# Changing a minibinder against a DUF5680 domain-containing protein

Target, a DUF5680 domain-containing protein: MELDALRQFILGASRATYASGDASIKERQPDNSTTIRFEQGEFRYHDNYFGGEPYGGREVVFHNDKPVWMMVYYGLVDAGVPKQDVYPFLMESLSQATLDMPYRGPADYRRGDYRYENLLEGDLDSFSGIEKIFRDKECIYEARYMGGLIDQ

Starting binder: EKLTREEAKEKAKKLVKKFLKENPDLSVGGLSLAYYANSKEKPKFAAFVLIYDEDGNFVRNGKFIFDVKKE

Predicted complex (target, then binder):
């Protein structure tokens, strides 16, 4: 498995799925979780999470039907903040992801009074990070994530 | 009678082929296929793809929606 191909696939999966901003990508499961799927060539992506706010779950990438990469995550909106002001901007921010940082959104993105930050440690093979959204100077959203390669 | 997931995937591929015939300068990659249902709408399949221009640059995702029932 080529790491560059994996990176390209992860970015493609984001663009076709949750970064699309369309609810029709979400498939509700009997356990009240939500599944999102994507595939291209030899790669297959499976995301499964619970909740809407707060939320938590994991993404797994398969290469030739073997799990090769994953990311786990948990996110929440600050108390008293309207969730509809946060999640649309989060999706807009995630749509700005690039190949060098294909998990979550870019290091920095802003529109008006809103600013998205993504602080990453590590890279594709083993990583962790925190993403935050600020309105002016106030942090109104945070999510933590971590992941890496499986069974190198 | 309802489409199976495999039948829905094949239908999505046919819709993509039709789209490409009508848009010869574009190409398509990937596939996200979901069975979408909620309490207010009839169930549907939604298929999402990546759309690229002639130079291979990502332009946008593409969306194809169809009924879960066989025609």
């Amino acid at each position: 498995m080529e790491l560059d191909a994996l990176r390209q696939f992860i970015l493609g999966a984001s663009r076709a799925t949750y970064a699309s901003g369309d609810a029709s990508i979400k498939e509700r499961q009997p356990d009240n979780s939500t599944t999102i799927r994507f595939e291209q060539g030899e790669f297959r992506y499976h995301d499964n999470y619970f909740g809407g706010e707060p939320y938590g779950g994991r993404e797994v990438v398969f290469h030739n039907d073997k799990p090769v990469w994953m990311m786990v995550y948990y996110g929440l909106v600050d108390a008293g903040v309207p969730k509809q002001d946060v999640y649309p901007f989060l999706m807009e921010s995630l749509s700005q992801a690039t190949l060098d940082m294909p998990y979550r959104g870019p290091a920095d993105y802003r529109r008006g009074d809103y600013r998205y930050e993504n602080l990453l440690e590590g890279d594709l093979d083993s990583f962790s990070g925190i993403e935050k959204i600020f309105r002016d100077k106030e942090c109104i959203y945070e999510a933590r994530y971590m992941g890496g390669l499986i069974d190198q | 009678e309802k489409l199976t997931r495999e039948e829905a995937k094949e239908k999505a591929k046919k819709l993509v082929k039709k789209f490409l015939k009508e848009n010869p300068d574009l190409s398509v990659g990937g596939l996200s296929l979901a069975y979408y249902a909620n309490s207010k709408e009839k169930p549907k399949f939604a298929a999402f793809v990546l759309i690229y221009d002639e130079d291979g640059n990502f332009v946008r995702n593409g969306k194809f929606i169809f009924d879960v029932k066989k025609e």

Nothing was measured in a laboratory; all structures and outcomes described here were computed predictions.

## Variant 1

The starting binder, the first baseline, had Lys9 changed to Phe, Leu31 to Glu and Ser32 to Gly. Lys9, in helix 1, had formed a salt bridge with target Glu39. In strand 2, Leu31 had paired backbones with that glutamate, while Ser32 had hydrogen-bonded to the target's Arg37 backbone and rested against its Phe38.

When these changes were modeled, the complex was greatly destabilized, with no reliable pose. Removing a positive charge and adding a negative one near target Glu39 may have turned attraction into repulsion.

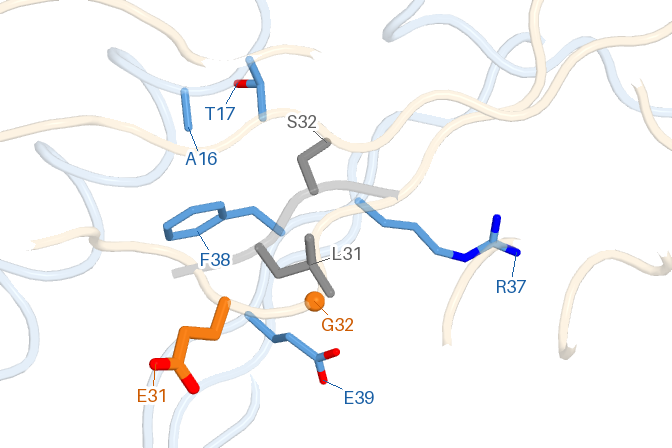
Ser32 to Gly and Leu31 to Glu, overlaid on the baseline pose, with old side chains gray, new ones orange and target residues, including Phe38 and Glu39, blue. These views use one predicted model apiece and draw its polar contacts as dashes; the text follows the consensus of the predictions, so the two can differ.

## Variant 2

Lys9 was changed to Tyr, Tyr36 to Asp and Leu50 to Lys. Lys9 had paired with target Glu39, and Tyr36 had touched target Ala23 and Ser24. Leu50, in strand 3, had nestled among target Gly12, Arg15, Ala16 and Phe38.

For this binder, predicted association was strongly disfavored relative to the baseline. No dependable complex emerged, plausibly because Lys50 brought charge into a largely nonpolar site beside a target arginine.

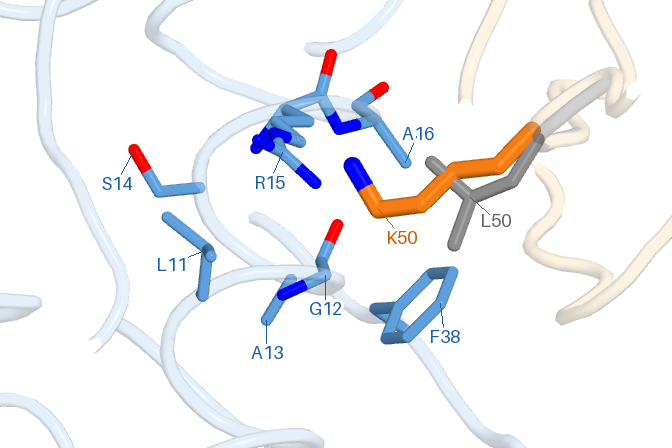
Leu50 to Lys, overlaid on the baseline pose near target Arg15, Ala16 and Phe38.

## Variant 3

The changes were Arg5 to Glu, Tyr35 to Met and Phe48 to Leu. Arg5, in helix 1, had formed a salt bridge with target Glu27 while lying near the like-charged target Arg37. Tyr35 had contacted target Glu27 through packing and a backbone hydrogen bond. Phe48, in strand 3, had lain against target Asp22, Ser24 and Ile25.

Following these changes, the target was predicted to be bound about as well as by the baseline, which was kept. Glu5 formed a salt bridge with target Arg37, and Met35 retained only the backbone bond. Leu48 touched target Ala16, Asp22 and Ile25, and binder Lys63 gained a hydrogen bond to target Ser24. Gains and losses apparently balanced.

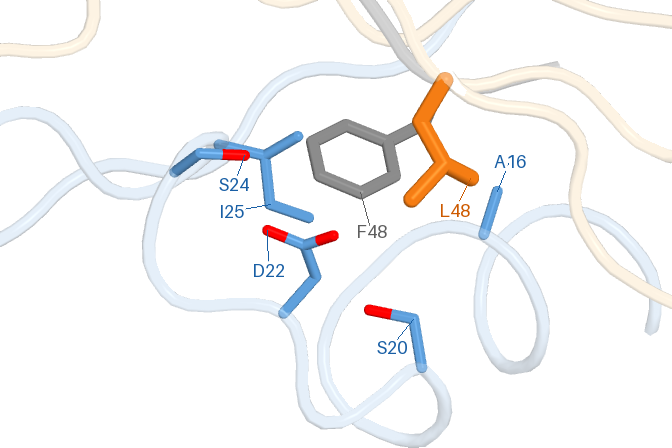
Phe48 to Leu, with target Ala16, Asp22, Ser24 and Ile25.

## Variant 4

Leu33 was changed to Tyr, Tyr36 to Ala and Asn61 to Ser. Leu33 had grazed target Glu27 and Arg37, Tyr36 had rested on target Ala23 and Ser24, and Asn61, in strand 4, had hydrogen-bonded to the target's Arg15 backbone.

The predicted binding outlook was negative relative to the baseline. Tyr33 lay against target Arg37 and paired backbones with it, but Ala36 made no lasting contact and Ser61 only brushed target Arg15. Those losses probably outweighed the added pairing.

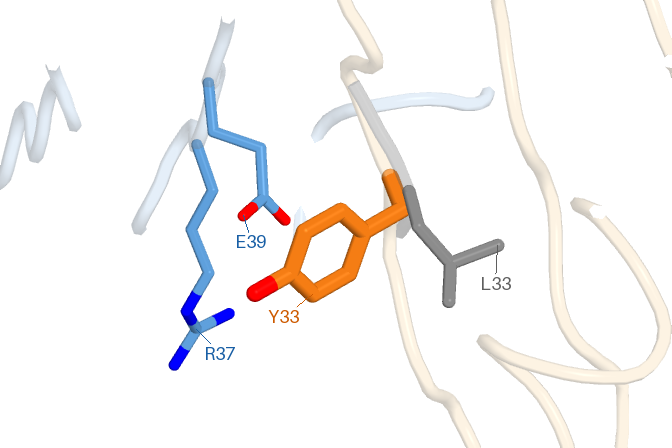
Leu33 to Tyr, with target Arg37 and Glu39.

## Variant 5

Leu31 to Val and Tyr35 to Phe both lay in strand 2. The old residues had made backbone hydrogen bonds with target Glu39 and Glu27, respectively, and Tyr35 had also leaned on the latter.

With these changes made, the binder was expected to bind far worse than the baseline, and it could not be placed reliably. The contacts did not explain this, since both replacements could still offer the same backbone bonds.

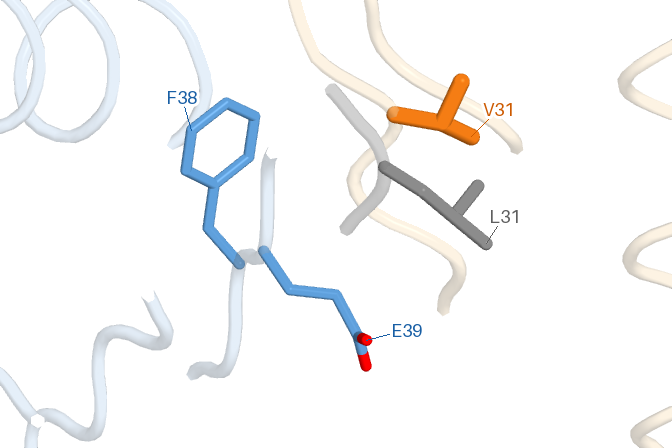
Leu31 to Val, with target Phe38 and Glu39.

## Variant 6

Gly29 was changed to Ser, Ser32 to Asn and Ala34 to Leu. Gly29, in strand 1, had skimmed target Gln40. Ser32 had contacted target Arg37 and Phe38, and Ala34, further along strand 2, had sat against target Ile25.

The model indicated that these changes severely weakened the interface, leaving no convincing pose. Each replacement was larger, so crowding may have held the binder's strand away from the target's.

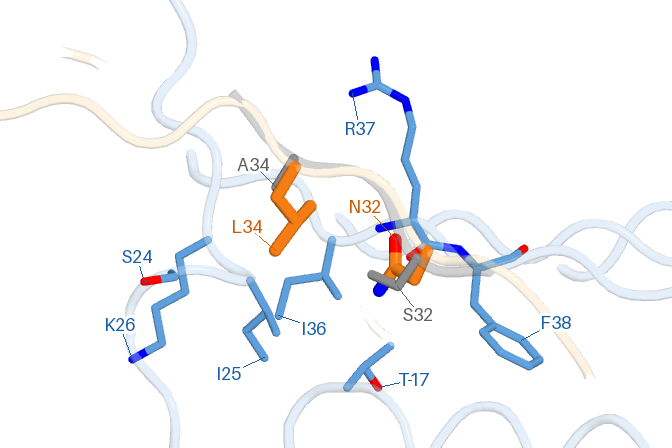
Ser32 to Asn and Ala34 to Leu, overlaid on the baseline pose near target Ile25, Arg37 and Phe38.

## Variant 7

Arg5 was changed to Ala and Tyr35 to His. Both had engaged target Glu27, the arginine by a salt bridge and the tyrosine by packing and a backbone bond.

When the pair was modeled, the complex was much less stable than the baseline's, and its geometry was uncertain. One possible cause was that Ala5, unlike arginine or glutamate, could pair with neither nearby target charge.

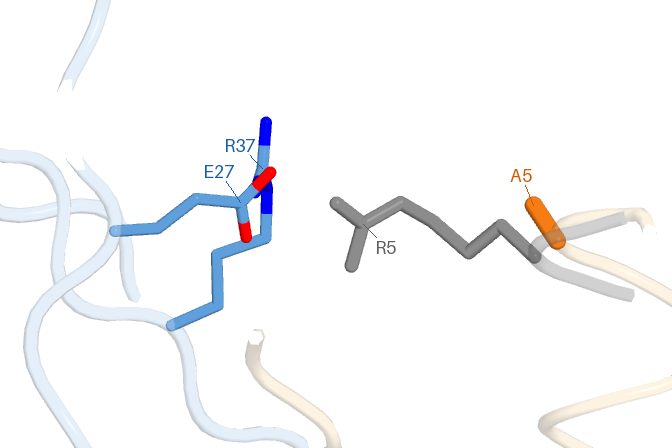
Arg5 to Ala, overlaid on the baseline pose near target Glu27 and Arg37.

## Variant 8

Leu31 was changed to Phe and Phe58 to His. Leu31 had paired backbones with target Glu39, and Phe58, in a loop, had rested on target Arg15.

For the binder carrying both, predicted association was favored over the baseline, and this variant became the new baseline. Phe31 kept the backbone bond and added packing against target Glu39, while His58 still lay on target Arg15. The broad ring at position 31 may have helped, although neither change was tested alone.

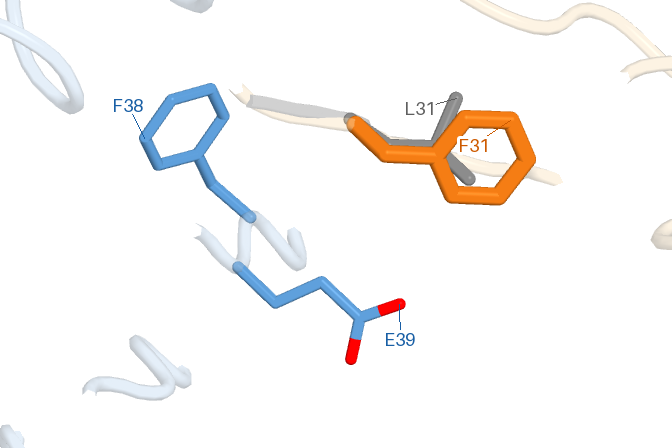
Leu31 to Phe, with target Phe38 and Glu39.

## Variant 9

The changes were Arg5 to Phe, Lys44 to Arg and Leu50 to Phe. Arg5 had paired with target Glu27, and Lys44, in strand 3, had lacked a lasting target contact. Leu50 had fitted between the target's helix and its Phe38.

Following these changes, the target was predicted to be bound far worse than by the baseline. No clear pose remained, perhaps because the salt bridge was gone and Phe50 was too bulky for its site.

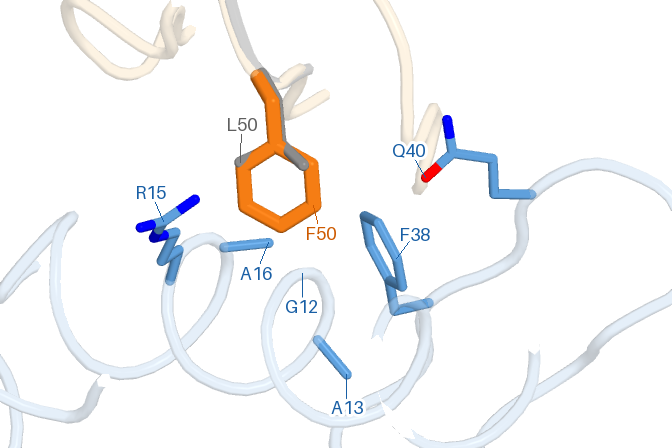
Leu50 to Phe, overlaid on the baseline pose near target Gly12, Arg15, Ala16 and Phe38.

## Variant 10

Phe31 was changed to Ala, Tyr36 to Trp and Lys63 to Glu. Phe31 had engaged target Glu39, Tyr36 had touched target Ala23 and Ser24, and Lys63, in strand 4, had formed a salt bridge with target Asp22.

The computed binding outlook was strongly negative, with no trustworthy arrangement of the chains. Glu63 probably repelled target Asp22, and shrinking residue 31 may have cost further packing.

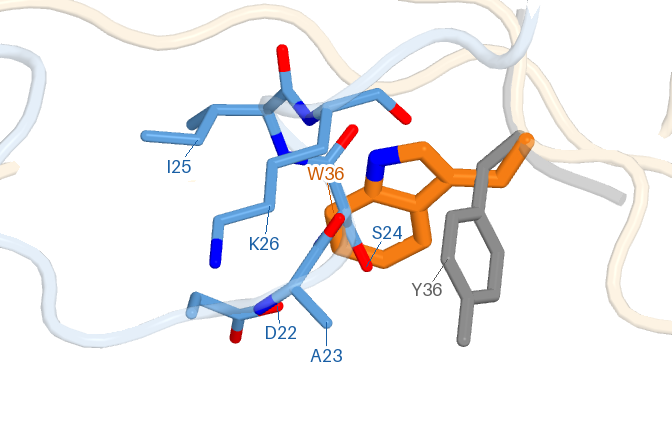
Tyr36 to Trp, overlaid on the baseline pose near target Ala23 and Ser24.

## Variant 11

Leu50 was changed to Asp and His58 to Lys. Both had touched target Arg15, and Leu50 had also reached target Gly12, Ala16 and Phe38.

With both changes made, the binder was expected to bind far worse than the baseline, and its placement was unresolved. Burying aspartate is costly because it must shed water, and Lys58 may also have repelled target Arg15.

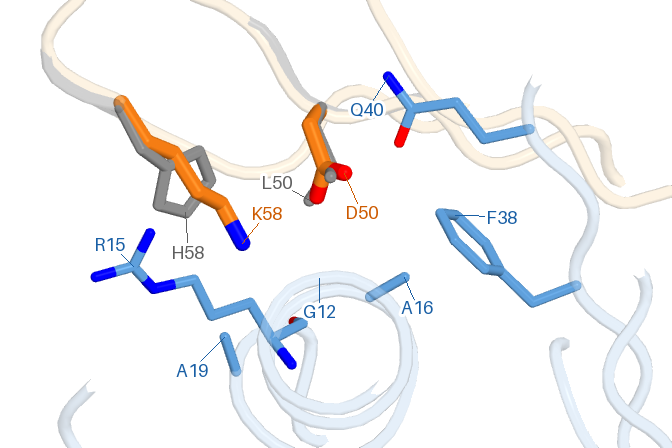
Leu50 to Asp and His58 to Lys, overlaid on the baseline pose near target Arg15, Ala16 and Phe38.

## Variant 12

Gly30 was changed to Ser, Phe31 back to Leu and His58 to Leu. Gly30, in a loop, had lightly touched target Phe38, Glu39 and Gln40. Phe31 and His58 had rested on target Glu39 and Arg15, respectively.

According to the model, these changes greatly weakened the interface, and no credible pose was found. The starting binder had accommodated Leu31, so suspicion fell more on Ser30 or Leu58. Glycine permits backbone turns that other residues adopt poorly.

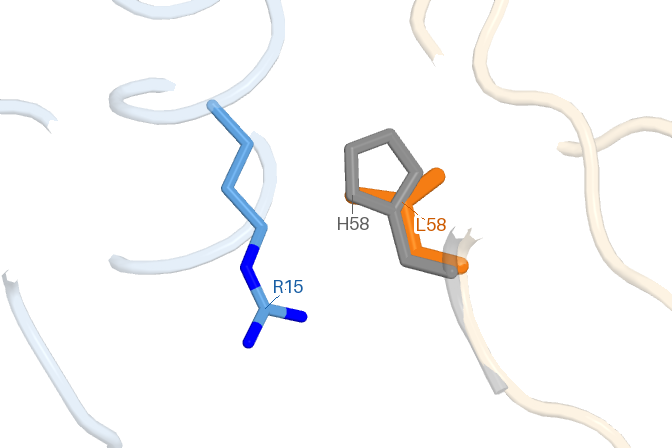
His58 to Leu, overlaid on the baseline pose near target Arg15.

## Variant 13

Arg5 and Phe31 were both changed to Ser. Arg5 had formed the salt bridge with target Glu27, and Phe31 had met target Glu39 through packing and backbone pairing.

When the serines were modeled, the complex was sharply destabilized and had no well-defined pose. Their short, neutral side chains presumably replaced neither the charge nor the ring's surface.

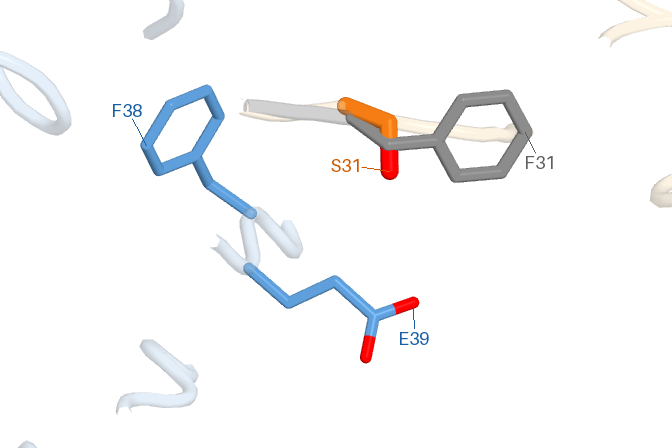
Phe31 to Ser, with target Phe38 and Glu39.

## Variant 14

The changes were Gly30 to Ala, Ala34 to Glu and Lys44 to Leu. Gly30 had brushed target Phe38 through Gln40, Ala34 had touched target Ile25, and Lys44 had had no steady target partner.

For this binder, computed association was heavily disfavored relative to the baseline, without a reliable pose. A long, charged glutamate probably fitted poorly against nonpolar target Ile25, and Ala30 may have strained the loop.

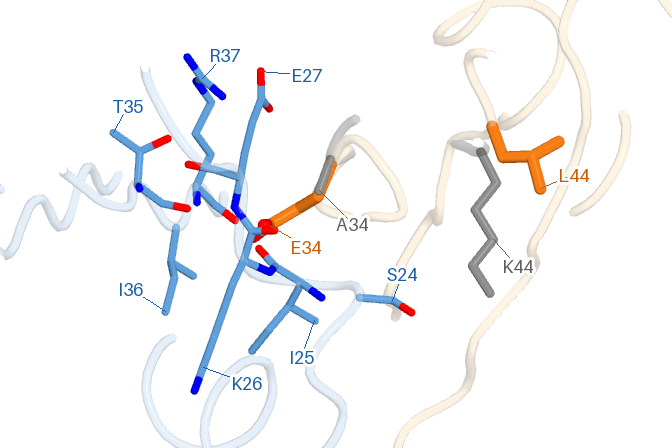
Ala34 to Glu and Lys44 to Leu, overlaid on the baseline pose near target Ser24, Ile25 and Glu27.

## Variant 15

Phe48 was changed to Lys and Leu50 to Ala. Phe48 had covered target Asp22, Ser24 and Ile25, and Leu50 had lain between the target's helix and its Phe38.

Following these changes, the target was expected to be bound much more weakly than by the baseline. The chains found no dependable fit, likely because strand 3 had lost much of its hydrophobic surface.

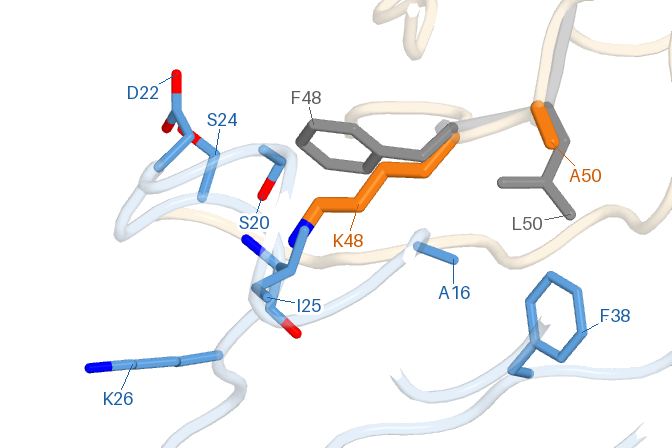
Phe48 to Lys and Leu50 to Ala, overlaid on the baseline pose near target Ala16, Ile25 and Phe38.

## Variant 16

Ala46 was changed to Val and His58 to Asp. Ala46, in strand 3, had sat against target Ser24, and His58 against target Arg15.

The predicted binding outlook was far poorer than the baseline's, and the pose was uncertain. Although aspartate could in principle pair with arginine, loss of the ring at 58 or crowding by the branched Val46 may have mattered more.

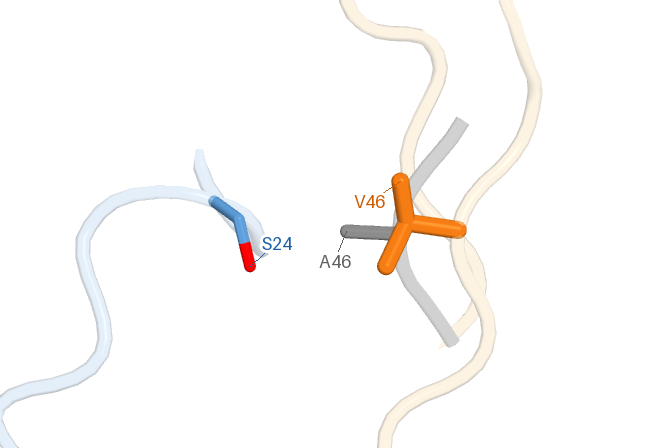
Ala46 to Val, with target Ser24.

## Variant 17

Gly30 was changed to Tyr, Phe31 to Leu and Phe48 to Asp. Gly30 had skimmed the target strand around Glu39, to which Phe31 had bonded. Phe48 had touched target Asp22, Ser24 and Ile25.

With these changes made, the binder was predicted to bind far worse than the baseline, and no convincing complex formed. Asp48 may have repelled target Asp22, while Tyr30 may have overfilled the loop.

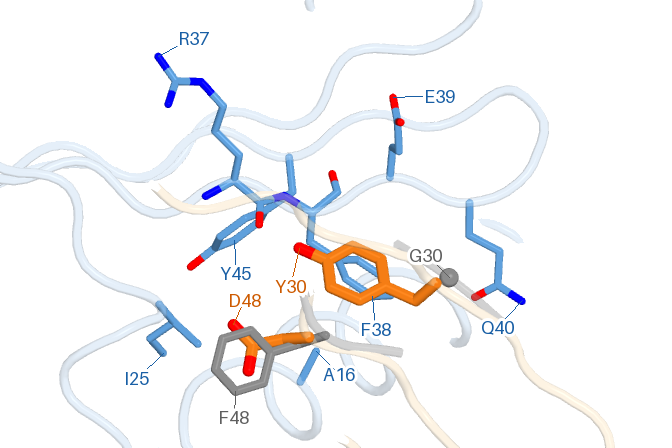
Gly30 to Tyr and Phe48 to Asp, overlaid on the baseline pose near target Ile25, Phe38 and Gln40.

## Variant 18

Strand 2 had Ser32 changed to Gly, Tyr35 to Phe and Tyr36 to Asn. Ser32 had bonded to the target's Arg37 backbone and touched its Phe38. Tyr35 had engaged target Glu27, and Tyr36 had rested on target Ala23 and Ser24.

The model indicated that these changes greatly strengthened the interface, and all were carried into the new baseline. Gly32 only grazed target Arg37 and Phe38, Phe35 kept just the backbone bond to target Glu27, and Asn36 brushed target Lys26. Phe31 lost its packing against target Glu39, while Phe48 traded target Asp22 and Ser24 for target Ala16 and Phe38. Smaller side chains may have let Phe48 settle onto more hydrophobic surface, although no single change could be credited.

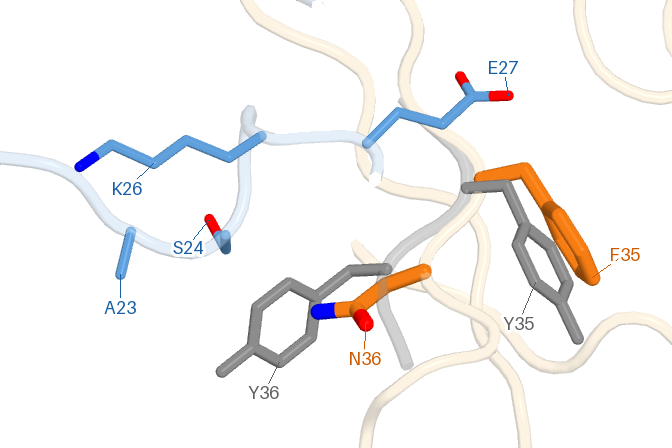
Tyr35 to Phe and Tyr36 to Asn, with target Ala23, Ser24, Lys26 and Glu27.

## Variant 19

Gly32 was changed to Asp, Phe48 to Tyr and Ile51 to Val. Gly32 had lightly touched target Arg37 and Phe38, and Phe48 had lain against target Ala16, Ile25 and Phe38. Ile51, in strand 3, had made no persistent target contact.

When these changes were modeled, the complex was greatly destabilized relative to the baseline and lacked a reliable pose. A carboxylate and a hydroxyl probably suited the nonpolar patch around target Phe38 poorly.

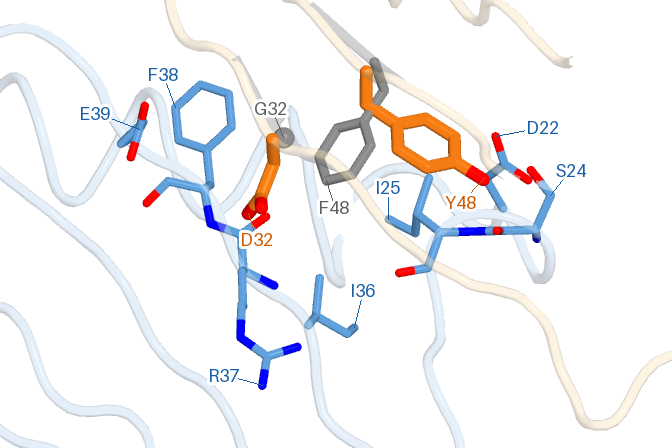
Phe48 to Tyr and Gly32 to Asp, overlaid on the baseline pose near target Ile25, Arg37 and Phe38.

## What the target wanted from a binder

The best design was variant 18: EKLTREEAKEKAKKLVKKFLKENPDLSVGGFGLAFNANSKEKPKFAAFVLIYDEDGNHVRNGKFIFDVKKE

It carried Leu31 to Phe, Ser32 to Gly, Tyr35 to Phe, Tyr36 to Asn and Phe58 to His. Its interface was confidently modeled, and it was predicted to bind far better than the starting binder.

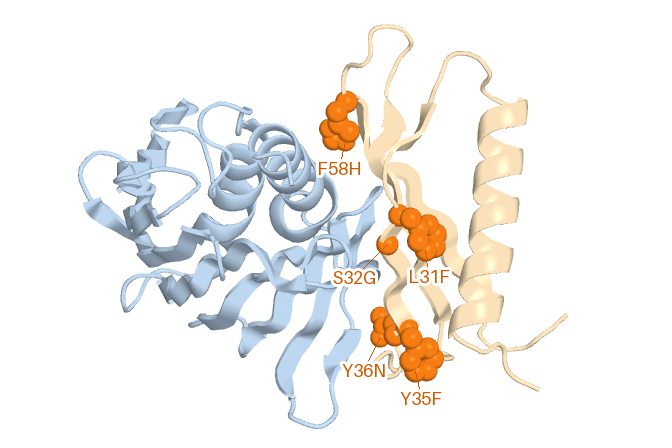
The whole final complex, with the target pale blue, the binder pale orange and side chains that differ from the start as orange spheres.

The predictions favored a hydrophobic center, with binder Phe48 and Leu50 covering target Ala16, Ile25 and Phe38. Leucine was tolerated at 48, but every variant with a charge or hydroxyl there, or any replacement of Leu50, fared far worse. Because changes always came in groups, such preferences remained inferences.

Along strand 2, the predictions favored backbone bonds from Phe31 and Phe35 to target Glu39 and Glu27, with small residues nearby: glycine at 30 and 32, and alanine at 34 and 46. Position 36 did not need a ring. Gly32 and Phe35 had each also appeared in a far worse variant, so the accompanying changes mattered.

Around the rim, the favored design paired Arg5, Lys9 and Lys63 with target Glu27, Glu39 and Asp22, respectively. His58 and Asn61 held target Arg15, and Asn38 rested on target Arg28. The predictions argued against stripping these charges without a replacement salt bridge, enlarging the small positions, or placing charge in the hydrophobic center.